# A nanobody against a Rhizobium GAD-like domain-containing protein

The binder covers a surface of the Rhizobium GAD-like domain-containing protein where helices meet strands, and where aromatic and aliphatic side chains lie among charged ones. All structures and outcomes described here are computed predictions, and none has been checked by experiment.

Target sequence: MSAIPRRPLQEILDEFGPLKDGSTVSASQAEGYRGKLPDAMVDFWTEHGRGQWRDGLFWICDPEPVMPVVHALFAGDPEFDAARMVPFMRDAFGEVSLWHPKFKLITLKMNLGTVTTTDITTHVIEGVPPSMMIWR

Starting nanobody (VHH): QVQLVQSGGGLVQAGGSLRLSCAASVRVSDLQIVGWYRQAPGKQRELVADIFLFGITDYADSGKGRFTISRDNAKNTVYLQMNRLKPEDTAVYYCHARLMFGGGDEAWGQGTQVTVSS

A model of the two together, with the target as the first chain:
């Protein structure tokens, strides 16, 4: 198959519509994450900003306010290089999506205190702060 | 309780193509990750391809350049297009999905045999 995909994330915009209750992201802000997040997400921020879908069910979030909390939470974990993890989304049920250049999509399940990678590896972590449940 | 129903496998000669389908009981846009795994006799199950939320794809080296994962939200279906098939691709192929919600609920398809004759 040689077809070039449409713009990244277009099918979720087709399904859910535009983001709501959010903010714009300048090109310079988004480009600061080049190499730390998938190019598709950096480009998405530049084009569509951040916000929520489906009445708060999904939030595409600014990583900066919670970055220190995420890094502290995973500091000392030899498998996850905390400095490389970038949180970028959360849902209404306390699941936080993070991107890692090696493990790709990482899910922090705050209600269980666990972390799951794309290869279905689960780790138990301690001290997930409640502030991540309201992160926007 | 996501249900995944697979189709599209079979016997094909080396160099041929097959498309595997995986129909979901929920909207595929509600799935955080959908992937294809395969297992040959006597071997461990291995990743073939993933498509993540937002359409980002990742491929194992064994199929890179020959295999393409895609999804059709209108049909609630994920596809694996396999081109230039080799006898080494002979395996049972499983689709796998993880929901965006519900504590990481996962589902596996029933498996589809792919046999590539030389």
């Amino acid at each position: 198959m040689s077809a070039i995909p449409r713009r990244p994330l277009q099918e979720i915009l087709d399904e859910f519509g535009p983001l709501k209750d959010g903010s714009t992201v300048s090109a310079s802000q988004a480009e600061g994450y080049r190499g730390k997040l998938p190019d598709a997400m950096v480009d998405f921020w530049t084009e569509h900003g951040r916000g929520q879908w489906r009445d708060g069910l999904f939030w595409i979030c600014d990583p900066e306010p919670v970055m220190p909390v995420v890094h502290a939470l995973f500091a000392g974990d030899p498998e996850f290089d905390a400095a490389r993890m970038v949180p970028f989304m959360r849902d209404a049920f306390g699941e936080v999506s993070l991107w890692h250049p090696k493990f790709k999509l990482i899910t922090l399940k705050m209600n269980l205190g666990t972390v799951t990678t794309t290869d279905i590896t689960t780790h138990v972590i301690e001290g997930v702060p409640p502030s991540m449940m309201i992160w926007r | 309780q996501v249900q995944l129903v697979q189709s599209g496998g079979g016997l094909v000669q080396a160099g041929g193509s097959l498309r595997l389908s995986c129909a979901a009981s929920v909207r595929v846009s509600d799935l955080q990750i959908v992937g294809w795994y395969r297992q040959a006799p006597g071997k461990q199950r291995e990743l073939v391809a993933d498509i993540f939320l937002f359409g980002i794809t990742d491929y194992a080296d064994s199929g890179k350049g020959r295999f393409t994962i895609s999804r059709d939200n209108a049909k609630n279906t994920v596809y694996l297009q396999m081109n230039r098939l080799k006898p080494e691709d002979t395996a049972v192929y499983y689709c796998h999905a993880r929901l965006m919600f519900g504590g990481g609920d996962e589902a596996w398809g029933q498996g589809t045999q792919v046999t590539v004759s030389s």

Numbering is sequential along each chain and follows no antibody scheme. Each candidate is compared with the parent sequence, the best design up to that point. Target residues are labelled as such; all others belong to the binder.

## The binder's CDR loops

The first candidate, G102K, puts a positive charge in CDR3. The starting nanobody cannot be placed reliably on the target, so G102 has no assignable partners. Predicted binding is essentially unchanged, the placement remains uncertain, and the mutation is not kept.

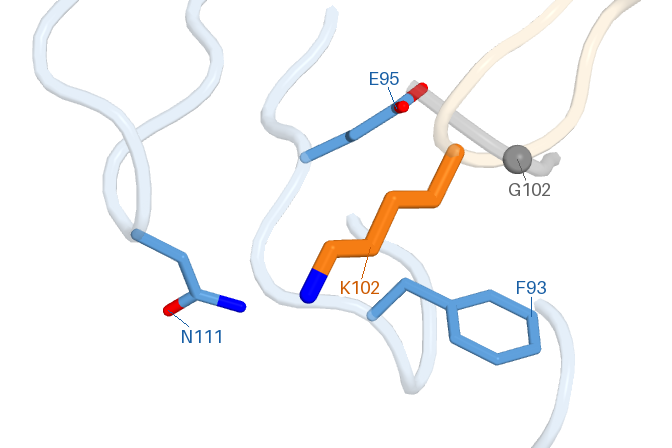
G102K near target F93, E95 and N111, with the old side chain gray, the new one orange and target residues blue, as in every close-up. Only one of the repeated predictions is pictured each time, with dashes for its possible hydrogen bonds; the discussion ignores those that don't recur across predictions.

I56L+R98P alters CDR2 and CDR3, again at residues without defined contacts. The candidate comes out behind in the prediction and is dropped. Proline may restrict CDR3 unfavorably, but there is no dependable complex to support that reading.

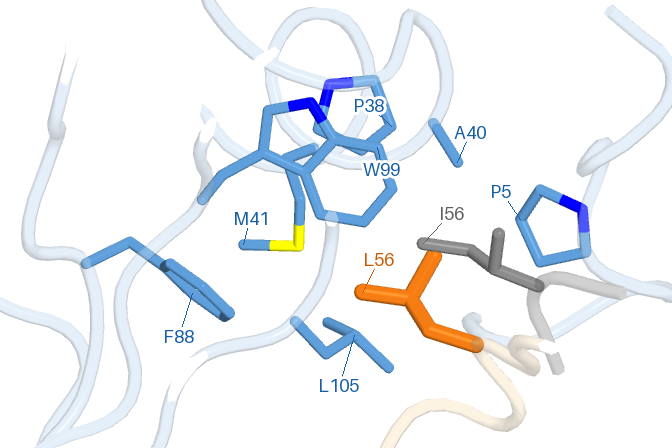
I56L among target P5, P38, A40, M41, F88, W99 and L105.

S29R+H96F adds a charge to CDR1 and a nonpolar ring to CDR3, replacing residues whose partners are likewise unknown. It performs about as well as the parent sequence in silico. No clear binding mode emerges, and neither mutation is retained.

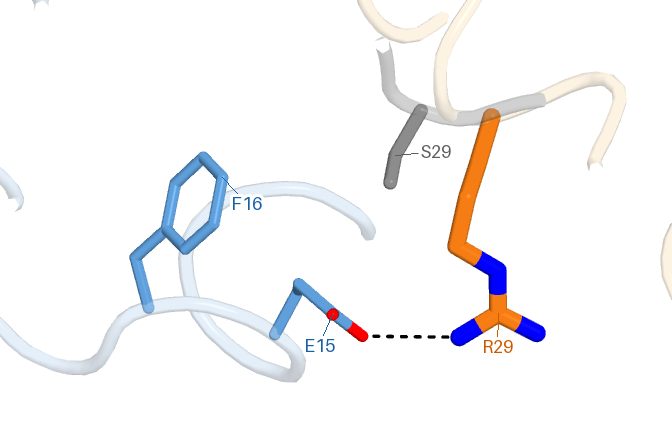
S29R beside target E15 and F16.

D30T+F101M removes a CDR1 carboxylate and exchanges a CDR3 ring for a flexible chain; neither original residue has an established contact. Predicted affinity is higher, and the pair is carried forward. The binder now adopts a defined pose, with T30 against target E15 and F16, and M101 against target F16, R54, L57 and F58. Removing a negative charge beside target E15 may relieve repulsion, and methionine may fit its hydrophobic patch more easily, but the contributions cannot be separated.

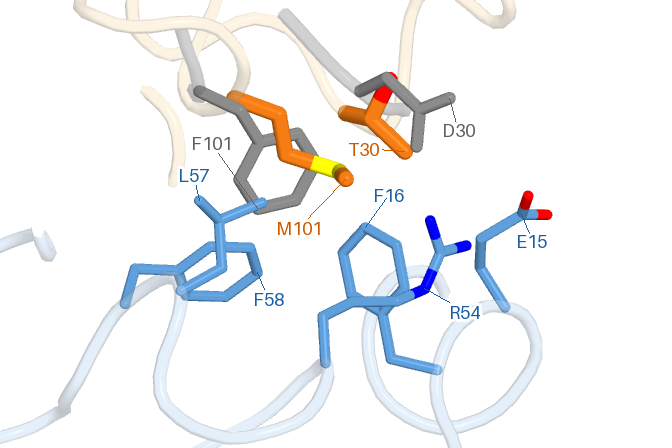
D30T+F101M with target E15, F16, R54, L57 and F58, the old binder superimposed on the new pose.

## The periphery and the target's N-terminal helix

T57I changes a CDR2 residue that makes no persistent contact with the target. The modelled interaction stays about the same, and T57 remains. Isoleucine finds no partner either, which probably explains the indifference.

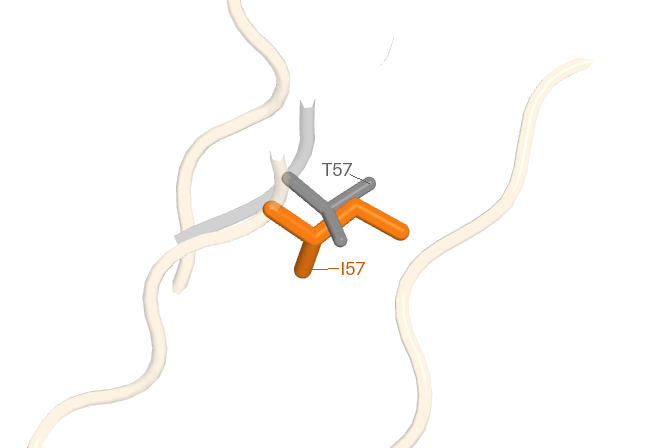
T57I, with no target residue near enough to draw.

E106S removes a CDR3 charge that also lacks a steady partner. This candidate draws level in the prediction and is not adopted. Serine is equally unengaged, suggesting that the position contributes little.

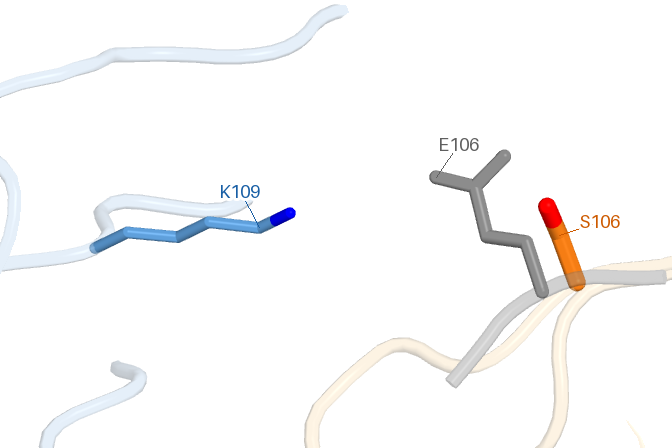
E106S near target K109.

L53N+G55H alters CDR2 where L53 rests on target I12 and G55 grazes target P8. Predicted binding is sharply reduced, and the parent sequence stands. The complex loses its defined arrangement, perhaps because a polar amide suits the hydrophobic contact poorly, because histidine crowds the glycine site, or both.

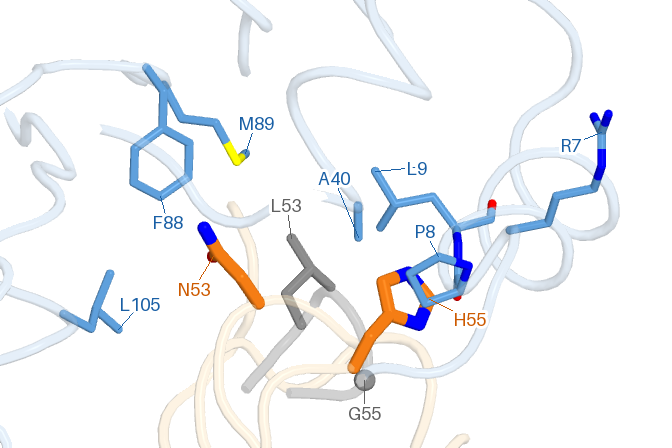
L53N+G55H overlaid on the parent pose, near target residues including P8, L9, F88 and M89.

R27Y replaces the CDR1 arginine that forms a salt bridge with target E15. The modelled interaction gets weaker, so R27 stays. The variant has no reliable pose; since tyrosine cannot supply the positive charge, the salt bridge plausibly helps to orient the binder.

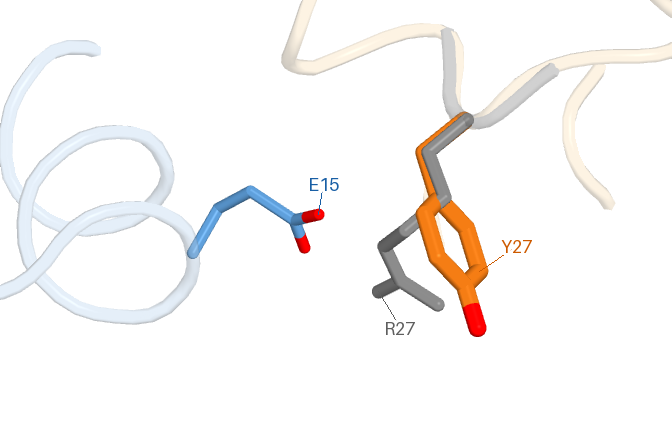
R27Y beside target E15.

## CDR1 and the target's strands

I33H puts an imidazole in place of an aliphatic side chain lying against target T118. It outperforms the parent sequence in silico and is kept. Histidine lies against the same threonine, so the contacts offer no clear explanation.

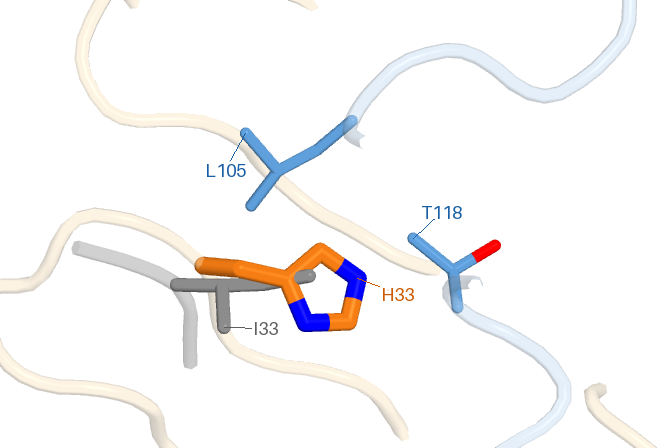
I33H with target L105 and T118.

Q32L replaces a glutamine that hydrogen-bonds to target S97 and touches target L105. Predicted binding is improved, and L32 joins the parent sequence. Leucine gives up the hydrogen bond but contacts both F88 and L105 of the target, a nonpolar setting that probably suits it better than an amide. Elsewhere, S29 gains a hydrogen bond to target E11, and F54 reaches target W99.

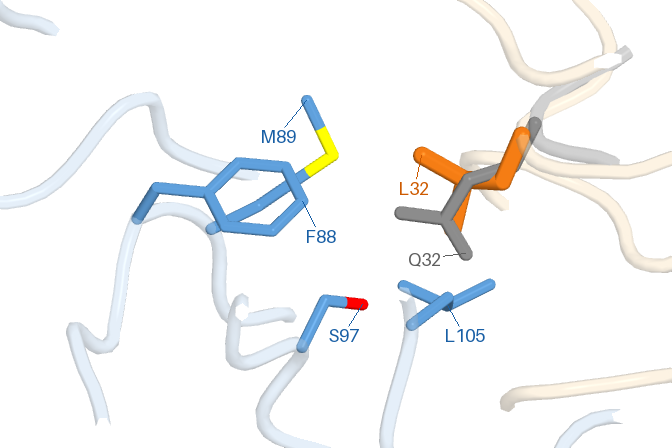
Q32L among target F88, M89, S97 and L105.

## The hydrophobic surface across helices and strands

I56V shortens a CDR2 side chain that sits on target P38 and W99. Predicted affinity is about the same, and I56 is retained. Valine keeps only target P38, and the hydrogen bond from S29 to target E11 disappears, so neither lost contact appears essential.

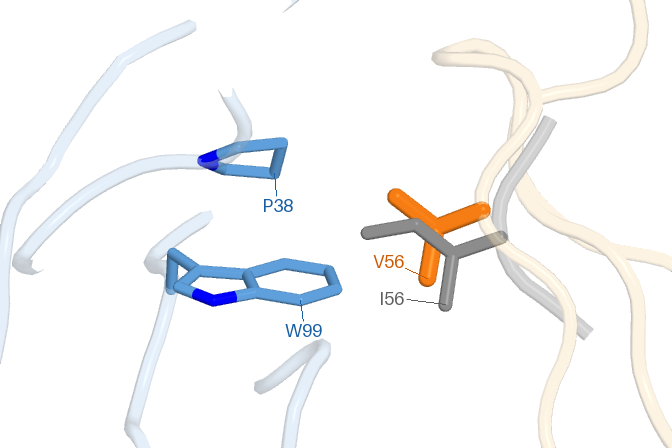
I56V with target P38 and W99.

F54P+G103F removes an aromatic ring from CDR2 and adds one to CDR3. F54 nestles among target L9, P38, A40, M41, F88 and W99, whereas G103 only brushes target D91, F93 and E95. The candidate underperforms in silico and is discarded. P54 touches just target E11, F103 meets target F93, and neighboring contacts shift, with I56 losing target W99. Vacating the hydrophobic pocket is a likely cost, although this pair does not isolate it.

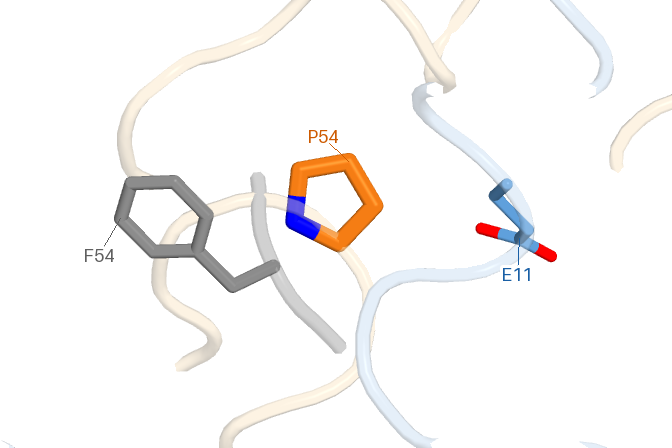
F54P near target E11, the old binder superimposed on the new pose.

S29N+G55M changes the serine hydrogen-bonded to target E11 and the glycine lying just within reach of target P8. Predicted affinity is much lower, and both mutations are rejected. N29 moves to target E15, while M55 presses against target R6, P8 and L9. Meanwhile L53 loses target I12, and F54 loses target P38 and F88. Bulk at position 55 may push CDR2 out of place, though the lost hydrogen bond could also contribute.

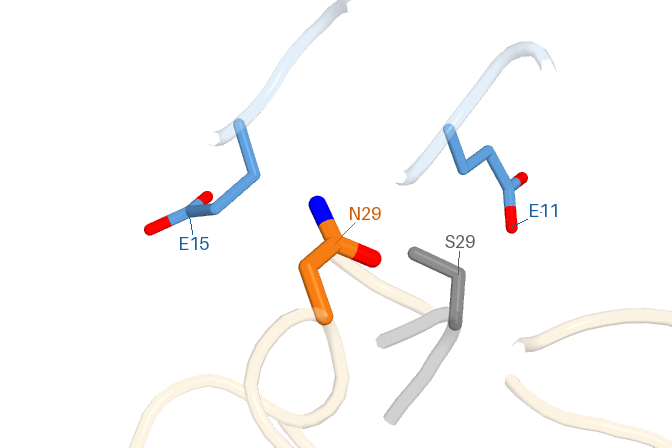
S29N with target E11 and E15.

F54P is next made alone, removing the ring from its pocket between target L9, F88, W99 and their neighbors. Predicted binding is reduced, so F54 stays. Proline reaches only target I12, and new contacts, including F52 on target F88 and a salt bridge from R71 to target E11, do not compensate. This mutation is thus sufficient for a loss, probably because proline cannot fill the pocket and also constrains the loop.

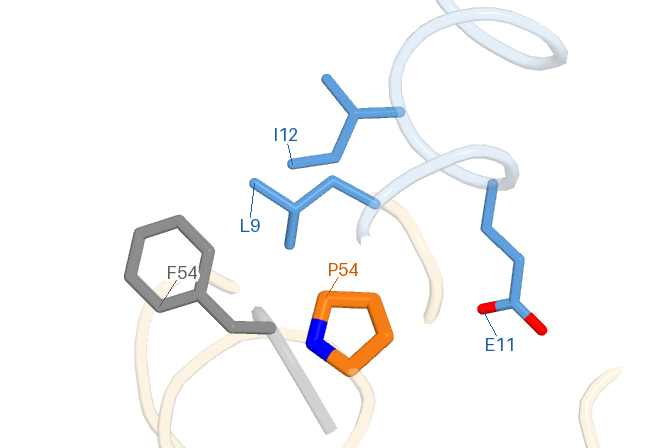
F54P with target L9, E11 and I12, the old binder superimposed on the new pose.

L32Y+M101F introduces rings where L32 contacts target F88 and L105, and M101 contacts target F16, L57 and F58. The pair comes out far behind in the prediction and is not carried forward. Y32 hydrogen-bonds to target S97 and touches target M89 and L105, but leaves target F88. F101 lies against target F16, W53, F58 and M89, while H33, R98 and M100 lose contact with target L105, T107 and F16, respectively. Either rigid ring may disturb the surrounding fit despite making contacts of its own.

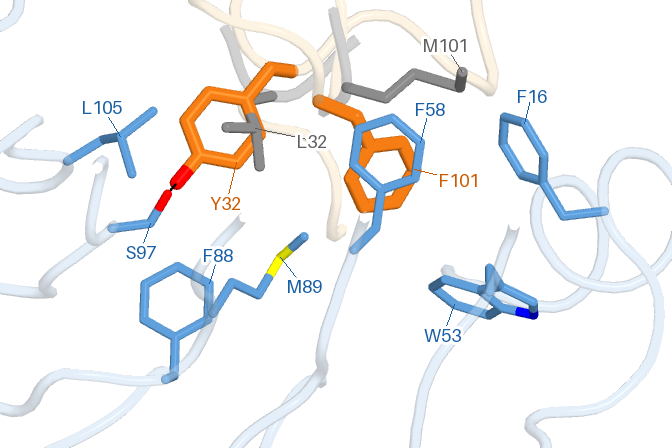
L32Y+M101F among target F16, W53, F58, F88, M89, S97 and L105.

L53K+G55I replaces the leucine resting on target L9 and I12 and the glycine skimming target P8. The modelled interaction gets much weaker, leaving the parent sequence in place. No dependable pose remains. A charge on a nonpolar patch and a branched residue at a glycine site are both plausible causes.

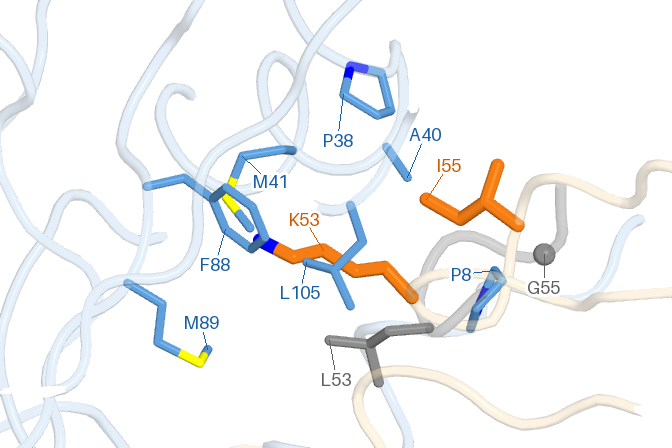
L53K+G55I overlaid on the parent pose, near target residues including P8, P38, M41 and F88.

L53V+D105E trims that same leucine on target L9 and I12, and lengthens an acidic CDR3 residue with no lasting target contact. The candidate comes out ahead in the prediction and becomes the parent sequence. V53 keeps both partners, E105 remains unengaged, and M100 loses target F16. Valine preserves the nonpolar contact, but the contacts do not reveal why the pair helps or which mutation is responsible.

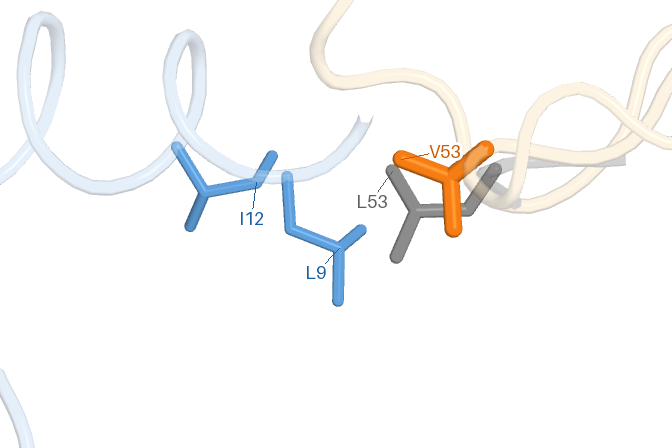
L53V against target L9 and I12.

## The interface as a whole

The best design carries D30T+Q32L+I33H+L53V+F101M+D105E. Its predicted binding is greatly improved over the starting nanobody, and its interface is modelled with confidence.

Final sequence: QVQLVQSGGGLVQAGGSLRLSCAASVRVSTLLHVGWYRQAPGKQRELVADIFVFGITDYADSGKGRFTISRDNAKNTVYLQMNRLKPEDTAVYYCHARLMMGGGEEAWGQGTQVTVSS

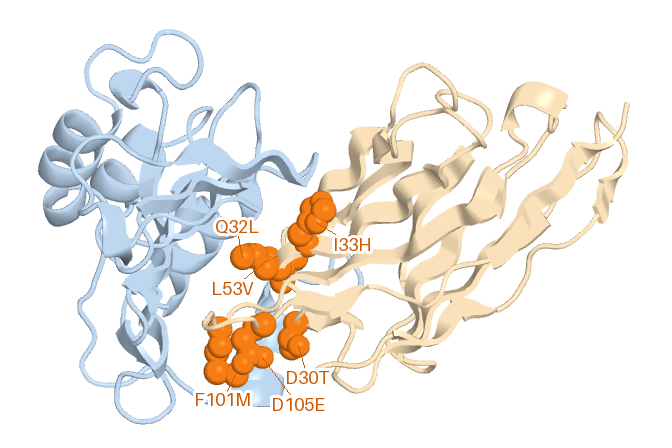
The final complex, with the target pale blue, the binder pale orange and side chains that differ from the start as orange spheres.

The predictions favor a mainly hydrophobic interface. In CDR2, they call for a large aromatic residue at position 54, filling the pocket around target M41, F88 and W99, and an aliphatic residue at 53 on target L9 and I12. Position 56 accepts isoleucine or valine against target P38. In CDR1, leucine is preferred at 32, on target F88 and L105, and histidine at 33, on target L105 and T118. Neutral T30 beside target E15 and flexible M101 on target L57 and F58 are favored as a pair.

Charge complements this core, most clearly through R27 and target E15. The model also pairs D58 with target K104, sets F52 on target W99 and gathers Y37, H96 and W108 around target I120, although no candidate tests those contacts in a defined pose.

The predictions argue against proline at 54 and against trading the R27 charge for tyrosine. On the less direct evidence of paired mutations, they also disfavor polar or charged residues at 53, bulky replacements for G55, and aromatic rings at both 32 and 101.